# Shaping an antibody against a DUF3343 protein

An arginine stood in a loop just ahead of a helix, offering an antibody both a positive charge and a stretch of backbone. It belonged to our target, a DUF3343 domain-containing protein from Evtepia sp. Every structure here was computed, and every binding outcome was inferred from those structures without measurement.

The target: MMVYLIMCRSLTYAQRVANALERGGIPARVLRSPEELSPAGCSYSVKIAQRNLARALTILHGARLPYLGIYVNSAGYGYQEVTP

The starting antibody Fv: VH: EVQLVESGGVVVQPGGSLRLSCAASGFTFSSYAMSWVRQAPGKGLEWVSLISLDGSDTYYADSVKGRFTISRDNSKNSLYLQMSSLRAEDTALYYCASIAYPPGKFIGFVMDVWGKGTTVTVSS VL: DIQMTQSPSSLSASVGDRVTITCQASQVIFTYLNWYQQKPGKAPKLLIYDASKLYTGVPSRFSGSGSGTDFTFTISSLQPEDIATYYCQQALQLPITFGPGTKVDIK

Predicted structure:
Amino acid sequence: MMVYLIMCRSLTYAQRVANALERGGIPARVLRSPEELSPAGCSYSVKIAQRNLARALTILHGARLPYLGIYVNSAGYGYQEVTP
Amino acid sequence: EVQLVESGGVVVQPGGSLRLSCAASGFTFSSYAMSWVRQAPGKGLEWVSLISLDGSDTYYADSVKGRFTISRDNSKNSLYLQMSSLRAEDTALYYCASIAYPPGKFIGFVMDVWGKGTTVTVSS
Amino acid sequence: DIQMTQSPSSLSASVGDRVTITCQASQVIFTYLNWYQQKPGKAPKLLIYDASKLYTGVPSRFSGSGSGTDFTFTISSLQPEDIATYYCQQALQLPITFGPGTKVDIK
């Protein structure tokens, strides 16, 4: 399934990101980052639908919310980094 | 020689059904996501559907969702579009295209190889 | 969804002229913008991807620039074989959307 993940350094940051996106009308779900993106196993991601990435980034940058990176799981290819 | 060849476009009545095929050759078909793009007479390009390289994920434009089904058979190097409940506004030249496979970084949805298209006419 | 616009809708120019086409996205798409050429009666052909990267085998007179929402496509010296309609396409997210096209003719 193609998804976009906004990787955050902690659960607290991920919850702040998810809350900001939900207030902006973007459904967002916090989950533990996939192992291949976080080998240390200590990061959290915010999952959003593939059609919401541009709007999500506008919200996060406007609110000055930090994140570690943005990744897409491109249909069986694995995760690829989106370079904003 | 890398090639995509569409077939199956015909004249069909409104409400009818039709299956389009796209035969791939000259490259490893199973390594590429595939897309359908249509062009109504005298109009621009409209994305229709996309399918993942193993066929497990499918995506549709809102205008065709629920009526069209994209599928692939990697053992036959073939892509399909099953169309049902056809409408006059579905009249178009239908292209299949491969999605360029990005090495390491996401380069976006880039359609690098296109077929010649097959014409679907929905007319009473 | 991301709407794409193009300007102008059509143009005529002489062989050797510099031709410029602009494309605007309704939302920030960074550099995820492609350009396609479609000659009359033919399939589209990829020219530029990632805003500015020339696809293999494409002549160097074609170029692209821009990021964010505003993008420019340039033909440095128009040739007779460049008669076509040119489309931009946002490549960041689904649904994939195209600009309405710019028809380029030789006068």
């Amino acid at each position: 399934m193609m998804v976009y993940l906004i990787m955050c350094r902690s659960l607290t940051y991920a919850q702040r990101v998810a809350n900001a996106l939900e207030r902006g009308g973007i459904p967002a779900r916090v989950l533990r980052s996939p192992e291949e993106l976080s080998p240390a196993g200590c990061s959290y991601s915010v999952k959003i639908a593939q059609r919401n990435l541009a709007r999500a980034l506008t919200i996060l940058h406007g609110a000055r919310l930090p994140y570690l990176g943005i990744y897409v799981n491109s249909a069986g290819y694995g995760y690829q980094e989106v370079t904003p | 020689e890398v090639q995509l060849v569409e077939s199956g476009g015909v004249v069909v009545q409104p409400g009818g059904s039709l299956r389009l095929s796209c035969a791939a050759s000259g490259f490893t078909f199973s390594s590429y996501a595939m897309s359908w793009v249509r062009q109504a007479p005298g109009k621009g390009l409209e994305w229709v559907s996309l399918i993942s390289l193993d066929g497990s994920d499918t995506y549709y434009a809102d205008s065709v969702k629920g009526r069209f089904t994209i599928s692939r058979d990697n053992s036959k190097n073939s892509l399909y579009l099953q169309m049902s409940s056809l409408r006059a506004e579905d009249t178009a030249l239908y292209y299949c295209a491969s999605i360029a496979y990005p090495p390491g970084k996401f380069i976006g949805f880039v359609m690098d190889v296109w077929g010649k298209g097959t014409t679907v006419t929905v007319s009473s | 969804d991301i709407q794409m616009t193009q300007s102008p809708s059509s143009l005529s120019a002489s062989v050797g002229d510099r031709v410029t086409i602009t494309c605007q996205a309704s939302q920030v798409i960074f550099t995820y913008l492609n350009w396609y050429q479609q000659k009359p009666g033919k399939a589209p052909k990829l020219l530029i991807y990632d805003a500015s990267k020339l696809y293999t085998g494409v002549p160097s007179r074609f170029s692209g620039s821009g990021s964010g929402t505003d993008f420019t496509f340039t033909i440095s010296s128009l040739q007779p074989e460049d008669i076509a309609t040119y489309y931009c396409q946002q490549a960041l997210q689904l649904p994939i959307t195209f600009g309405p096209g710019t028809k380029v003719d030789i006068k």

H: and L: mark the antibody's heavy and light chains, each numbered sequentially, and residues without a prefix are the target's. A script chose the substitutions, always building on the best design so far, the current lead.

## 1. H:F109Y and L:F30D

The model suggested that H:F109Y with L:F30D lowered affinity. H:Tyr109 still leaned on Met2, but in CDR-L1, L:Asp30 kept only Pro84 where phenylalanine had also reached Leu57. A charge beside this nonpolar patch may have been costly.

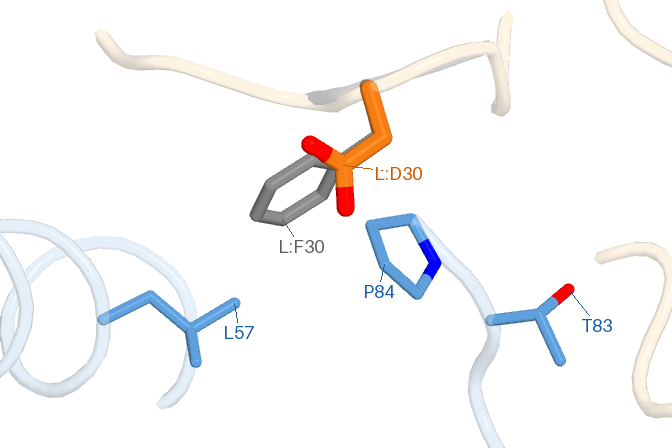
L:F30D near Leu57, Thr83 and Pro84, with the old side chain gray, the new one orange and the target's residues blue. Here and below, any dashes link polar atoms that lie close in one sampled model; the text counts only contacts that most of the models share.

## 2. H:D57Y and L:Q93I

The H:D57Y and L:Q93I changes hurt predicted binding. H:Tyr57 gave up aspartate's hydrogen bond to the Met1 backbone, and nearby H:Tyr59 lost its bond to Met2. L:Ile93 rested against Gln50, abandoning glutamine's backbone bonds to Arg51, Leu53 and Ala54. Either loss could have mattered.

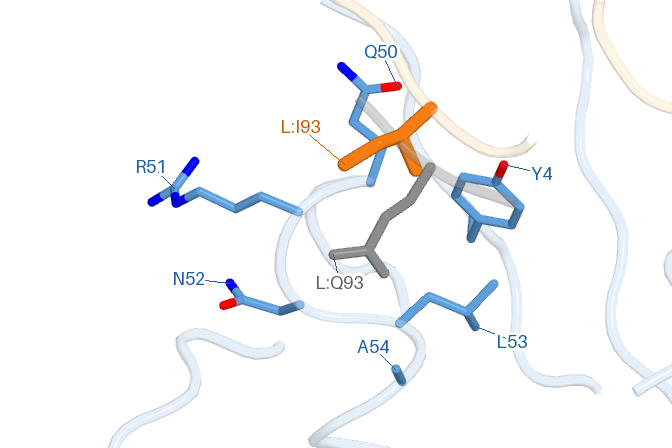
L:Q93I among Gln50, Arg51, Leu53 and Ala54.

## 3. L:Q93I and L:P95S

With L:Q93I and L:P95S, computed binding strength seemed about level with the current lead, which stayed. The glutamine's bonds vanished again, and L:Ser95 lost proline's faint touch on Arg51. So those bonds looked dispensable, casting suspicion back on H:Tyr57.

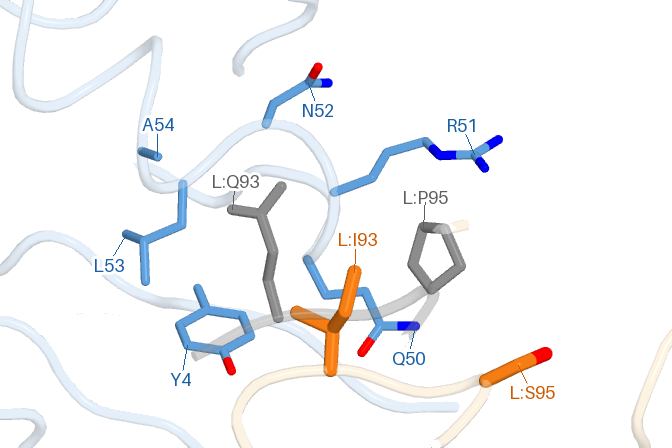
L:Q93I and L:P95S near Gln50, Arg51 and Ala54.

## 4. H:G104D and H:F106T

The predicted effect of H:G104D with H:F106T was strongly unfavorable. In CDR-H3, H:Phe106 had covered Val72, Gln80 and Val82 while pairing backbones with Glu81. Threonine only grazed this surface, and H:Asp104 merely brushed Gln80. Losing the ring's hydrophobic cover was the likelier cause.

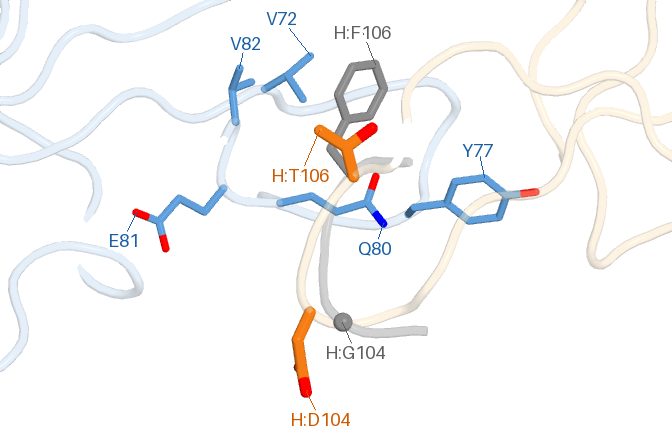
H:F106T and H:G104D beside Val72, Gln80, Glu81 and Val82.

## 5. H:Y101F and L:L92Y

The H:Y101F, L:L92Y variant came out as affinity-lowering in the model. H:Phe101 kept Tyr77 and added Gln80. L:Tyr92 held Leu53 but lost Ala54 and the backbone hydrogen bond to Tyr4, while CDR-H2's bonds to Met1 and Met2 broke. Perhaps the larger ring shifted the fit.

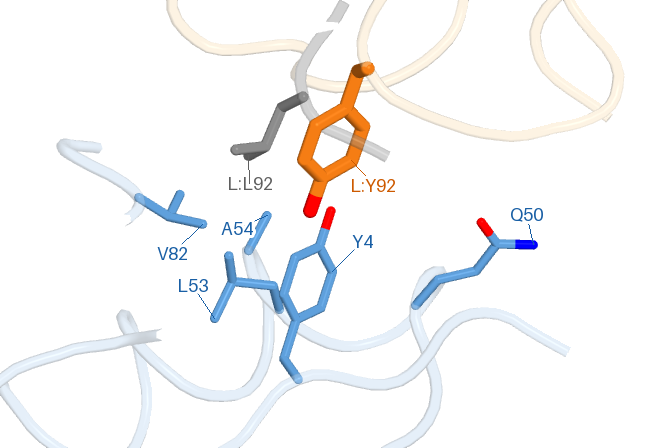
L:L92Y beside Tyr4, Leu53 and Ala54.

## 6. H:D57G and L:L94M

Against the current lead, H:D57G with L:L94M was predicted to leave binding about unchanged, and was not kept. Glycine let go of Met1, and L:Met94 kept Gln50 but not Met2. Apparently neither lost contact was essential.

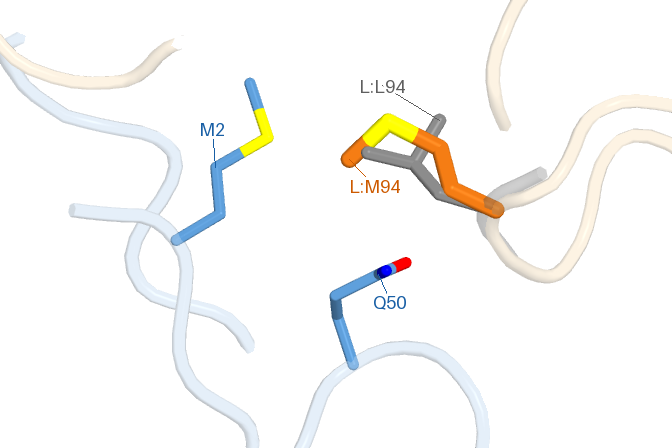
L:L94M beside Met2 and Gln50.

## 7. H:L53R and H:F106V

The model suggested that H:L53R with H:F106V left affinity far lower. Leucine had lain against Gly76 and phenylalanine across Val72 and Val82, but now the complex could not be placed reliably. Shrinking H:Phe106 was again a suspect, though the arginine could have contributed.

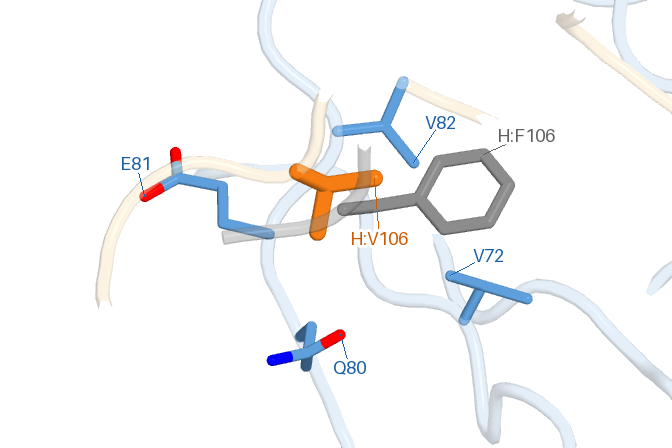
H:F106V with Val72, Gln80, Glu81 and Val82.

## 8. H:Y101N and L:F30T

The H:Y101N and L:F30T changes helped predicted binding, giving a new current lead. H:Asn101 retained Tyr77 and hydrogen-bonded to Gln80. L:Thr30 released Leu57, kept Pro84 and bonded to the Thr83 backbone. Small, uncharged polar groups may have suited these edges, and the Leu57 contact was evidently optional.

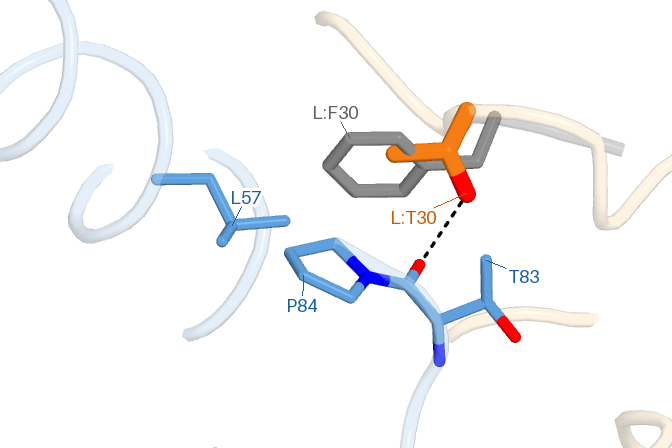
L:F30T near Leu57, Thr83 and Pro84.

## 9. L:T30Y and L:P95D

With L:T30Y and L:P95D, computed binding seemed stronger, and this became the current lead. L:Tyr30 traded the Thr83 bond for one to His61, with its ring against Leu57, His61 and Pro84. L:Asp95 formed a salt bridge with Arg51, which parted from L:Asp1. Both made chemical sense, so we could credit neither alone.

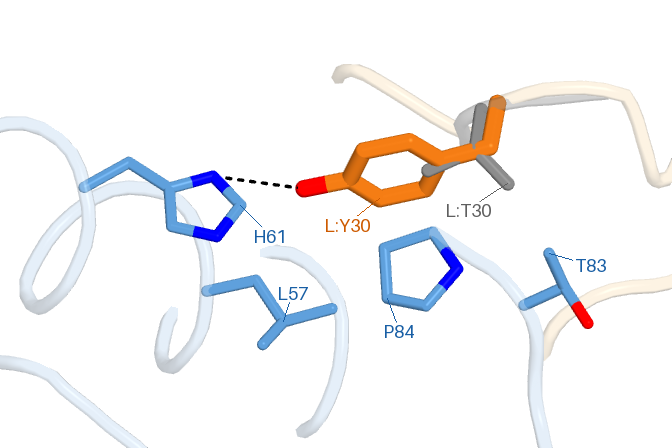
L:T30Y among Leu57, His61, Thr83 and Pro84.

## 10. H:S52R and H:G104K

The predicted effect of H:S52R with H:G104K was roughly nil, so the current lead stood. Where serine had touched just Ala75, H:Arg52 stretched along Ser74 to Gly76 and bonded to the Asn73 backbone. H:Lys104 preserved the backbone pairing with Glu81. Broken CDR-H2 bonds to Met1 and Met2 may have offset any gain.

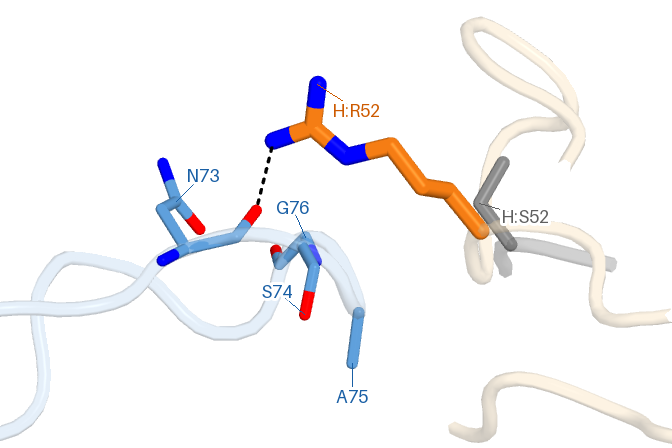
H:S52R along Asn73, Ser74, Ala75 and Gly76.

## 11. H:N101Y and L:Y32A

The H:N101Y, L:Y32A variant was modelled as sharply affinity-lowering. No trustworthy pose emerged. H:Asn101 had touched Tyr77, while L:Tyr32 had covered Val82 and bonded to the Thr83 backbone. Since tyrosine at H:101 had been tolerated originally, stripping L:Tyr32 was the more plausible cause.

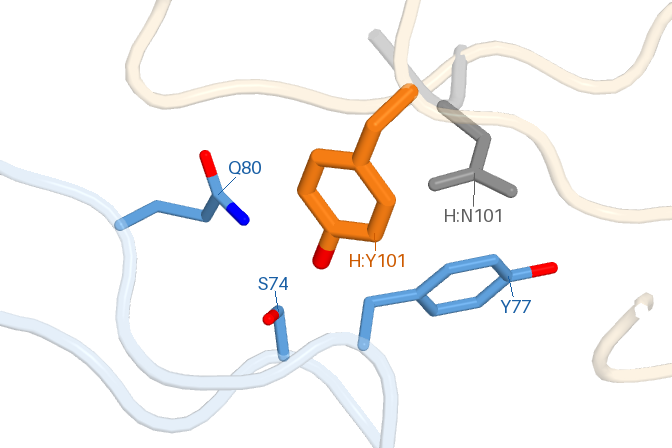
H:N101Y with Ser74, Tyr77 and Gln80.

## 12. H:S52L and L:L92M

Against the current lead, H:S52L with L:L92M was predicted to make a much poorer binder. H:Leu52 still touched Ala75, but neighboring H:Leu53 lost its backbone bond there. L:Met92 kept Leu53 while losing Ala54 and the Tyr4 bond, just as tyrosine had. That repetition hinted that leucine's shape mattered at L:92.

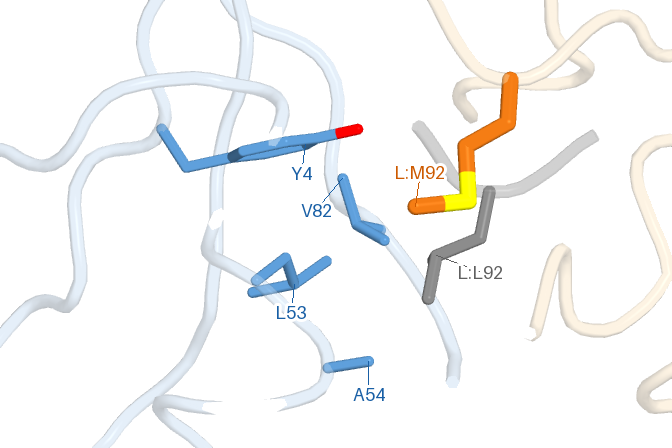
L:L92M beside Tyr4, Leu53 and Ala54.

## 13. L:Y30G and L:L94R

The model suggested that L:Y30G with L:L94R cut affinity steeply. Glycine surrendered Leu57 and His61 and scarcely reached Pro84. L:Arg94 kept leucine's contacts with Met2 and Gln50, so the emptied patch seemed the better explanation, although a positive charge near Arg51 might also have hurt.

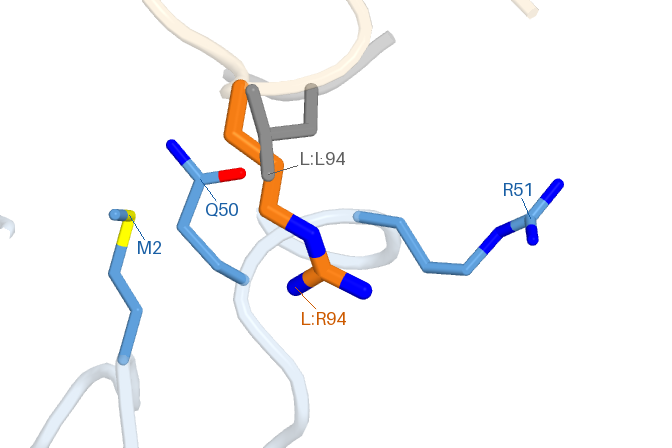
L:L94R near Met2, Gln50 and Arg51.

## 14. H:D57F and H:F109M

The H:D57F and H:F109M changes hurt predicted binding badly. H:Phe57 touched Met1 without the hydrogen bond, and H:Met109 left Met2, only skimming Ser74. CDR-H2 also lost bonds to Met2 and Ala75. Since glycine had been tolerated at H:57, aromatic bulk there, or uncovering Met2, may have been responsible.

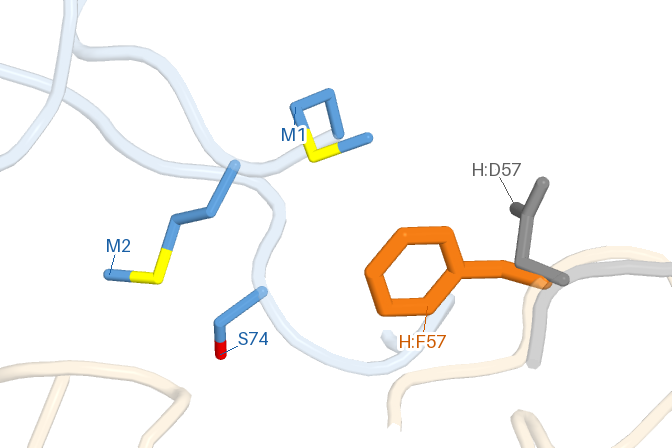
H:D57F near Met1, Met2 and Ser74, with the old binder laid onto the new pose.

## 15. H:A33V and H:G104Y

With H:A33V and H:G104Y, computed binding seemed weaker than for the current lead. In CDR-H1, H:Val33 kept Tyr77 and added Ala75, while H:Tyr104 retained the Glu81 backbone bond. H:Asp57 slipped off Met1, but the contacts offered no clear explanation.

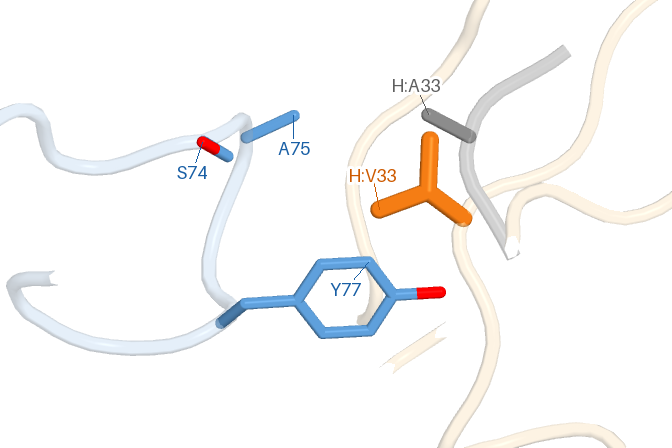
H:A33V beside Ser74, Ala75 and Tyr77.

## 16. H:S52R and H:V110R

The predicted effect of H:S52R with H:V110R was favorable, making this the current lead. H:Arg52 again bonded to the Asn73 backbone, now lying against Met2, Ala75 and Gly76, and this time CDR-H2's bonds to Met1 and Met2 survived. H:Arg110, like the valine before it, made no lasting contact, but an indirect contribution remained possible.

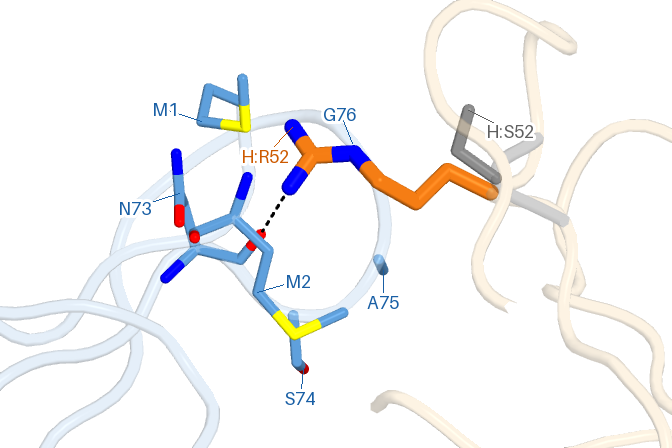
H:S52R among Met2, Asn73, Ala75 and Gly76.

## What the target wanted

That last design was the best overall, with a confidently modelled interface and predicted binding far better than at the start. It carried H:S52R, H:Y101N, H:V110R, L:F30Y and L:P95D.

The final sequences: VH: EVQLVESGGVVVQPGGSLRLSCAASGFTFSSYAMSWVRQAPGKGLEWVSLIRLDGSDTYYADSVKGRFTISRDNSKNSLYLQMSSLRAEDTALYYCASIANPPGKFIGFRMDVWGKGTTVTVSS VL: DIQMTQSPSSLSASVGDRVTITCQASQVIYTYLNWYQQKPGKAPKLLIYDASKLYTGVPSRFSGSGSGTDFTFTISSLQPEDIATYYCQQALQLDITFGPGTKVDIK

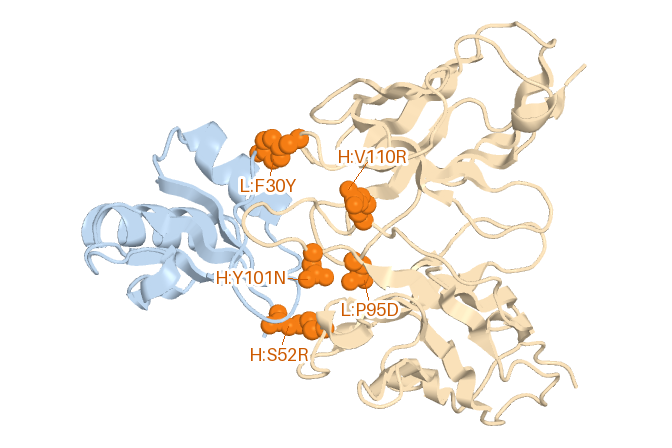
The final complex, with the target pale blue, the binder pale orange and side chains that differ from the start as orange spheres.

Because substitutions came in pairs, our lessons remained inferences. The predictions favored an aromatic core: H:Phe106 over Val72 and Val82, L:Tyr32 on Val82 and Thr83, and H:Phe109 against Met2. They also favored leucine at L:92, fitted against Leu53 and Ala54.

Around that core, they preferred side chains with polar ends: tyrosine at L:30 reaching His61, aspartate at L:95 facing Arg51, arginine at H:52 reaching the Asn73 backbone, and a compact asparagine at H:101.

They disfavored shrinking H:Phe106 or L:Tyr32, placing aspartate or glycine at L:30, replacing L:Leu92, and putting an aromatic ring at H:57.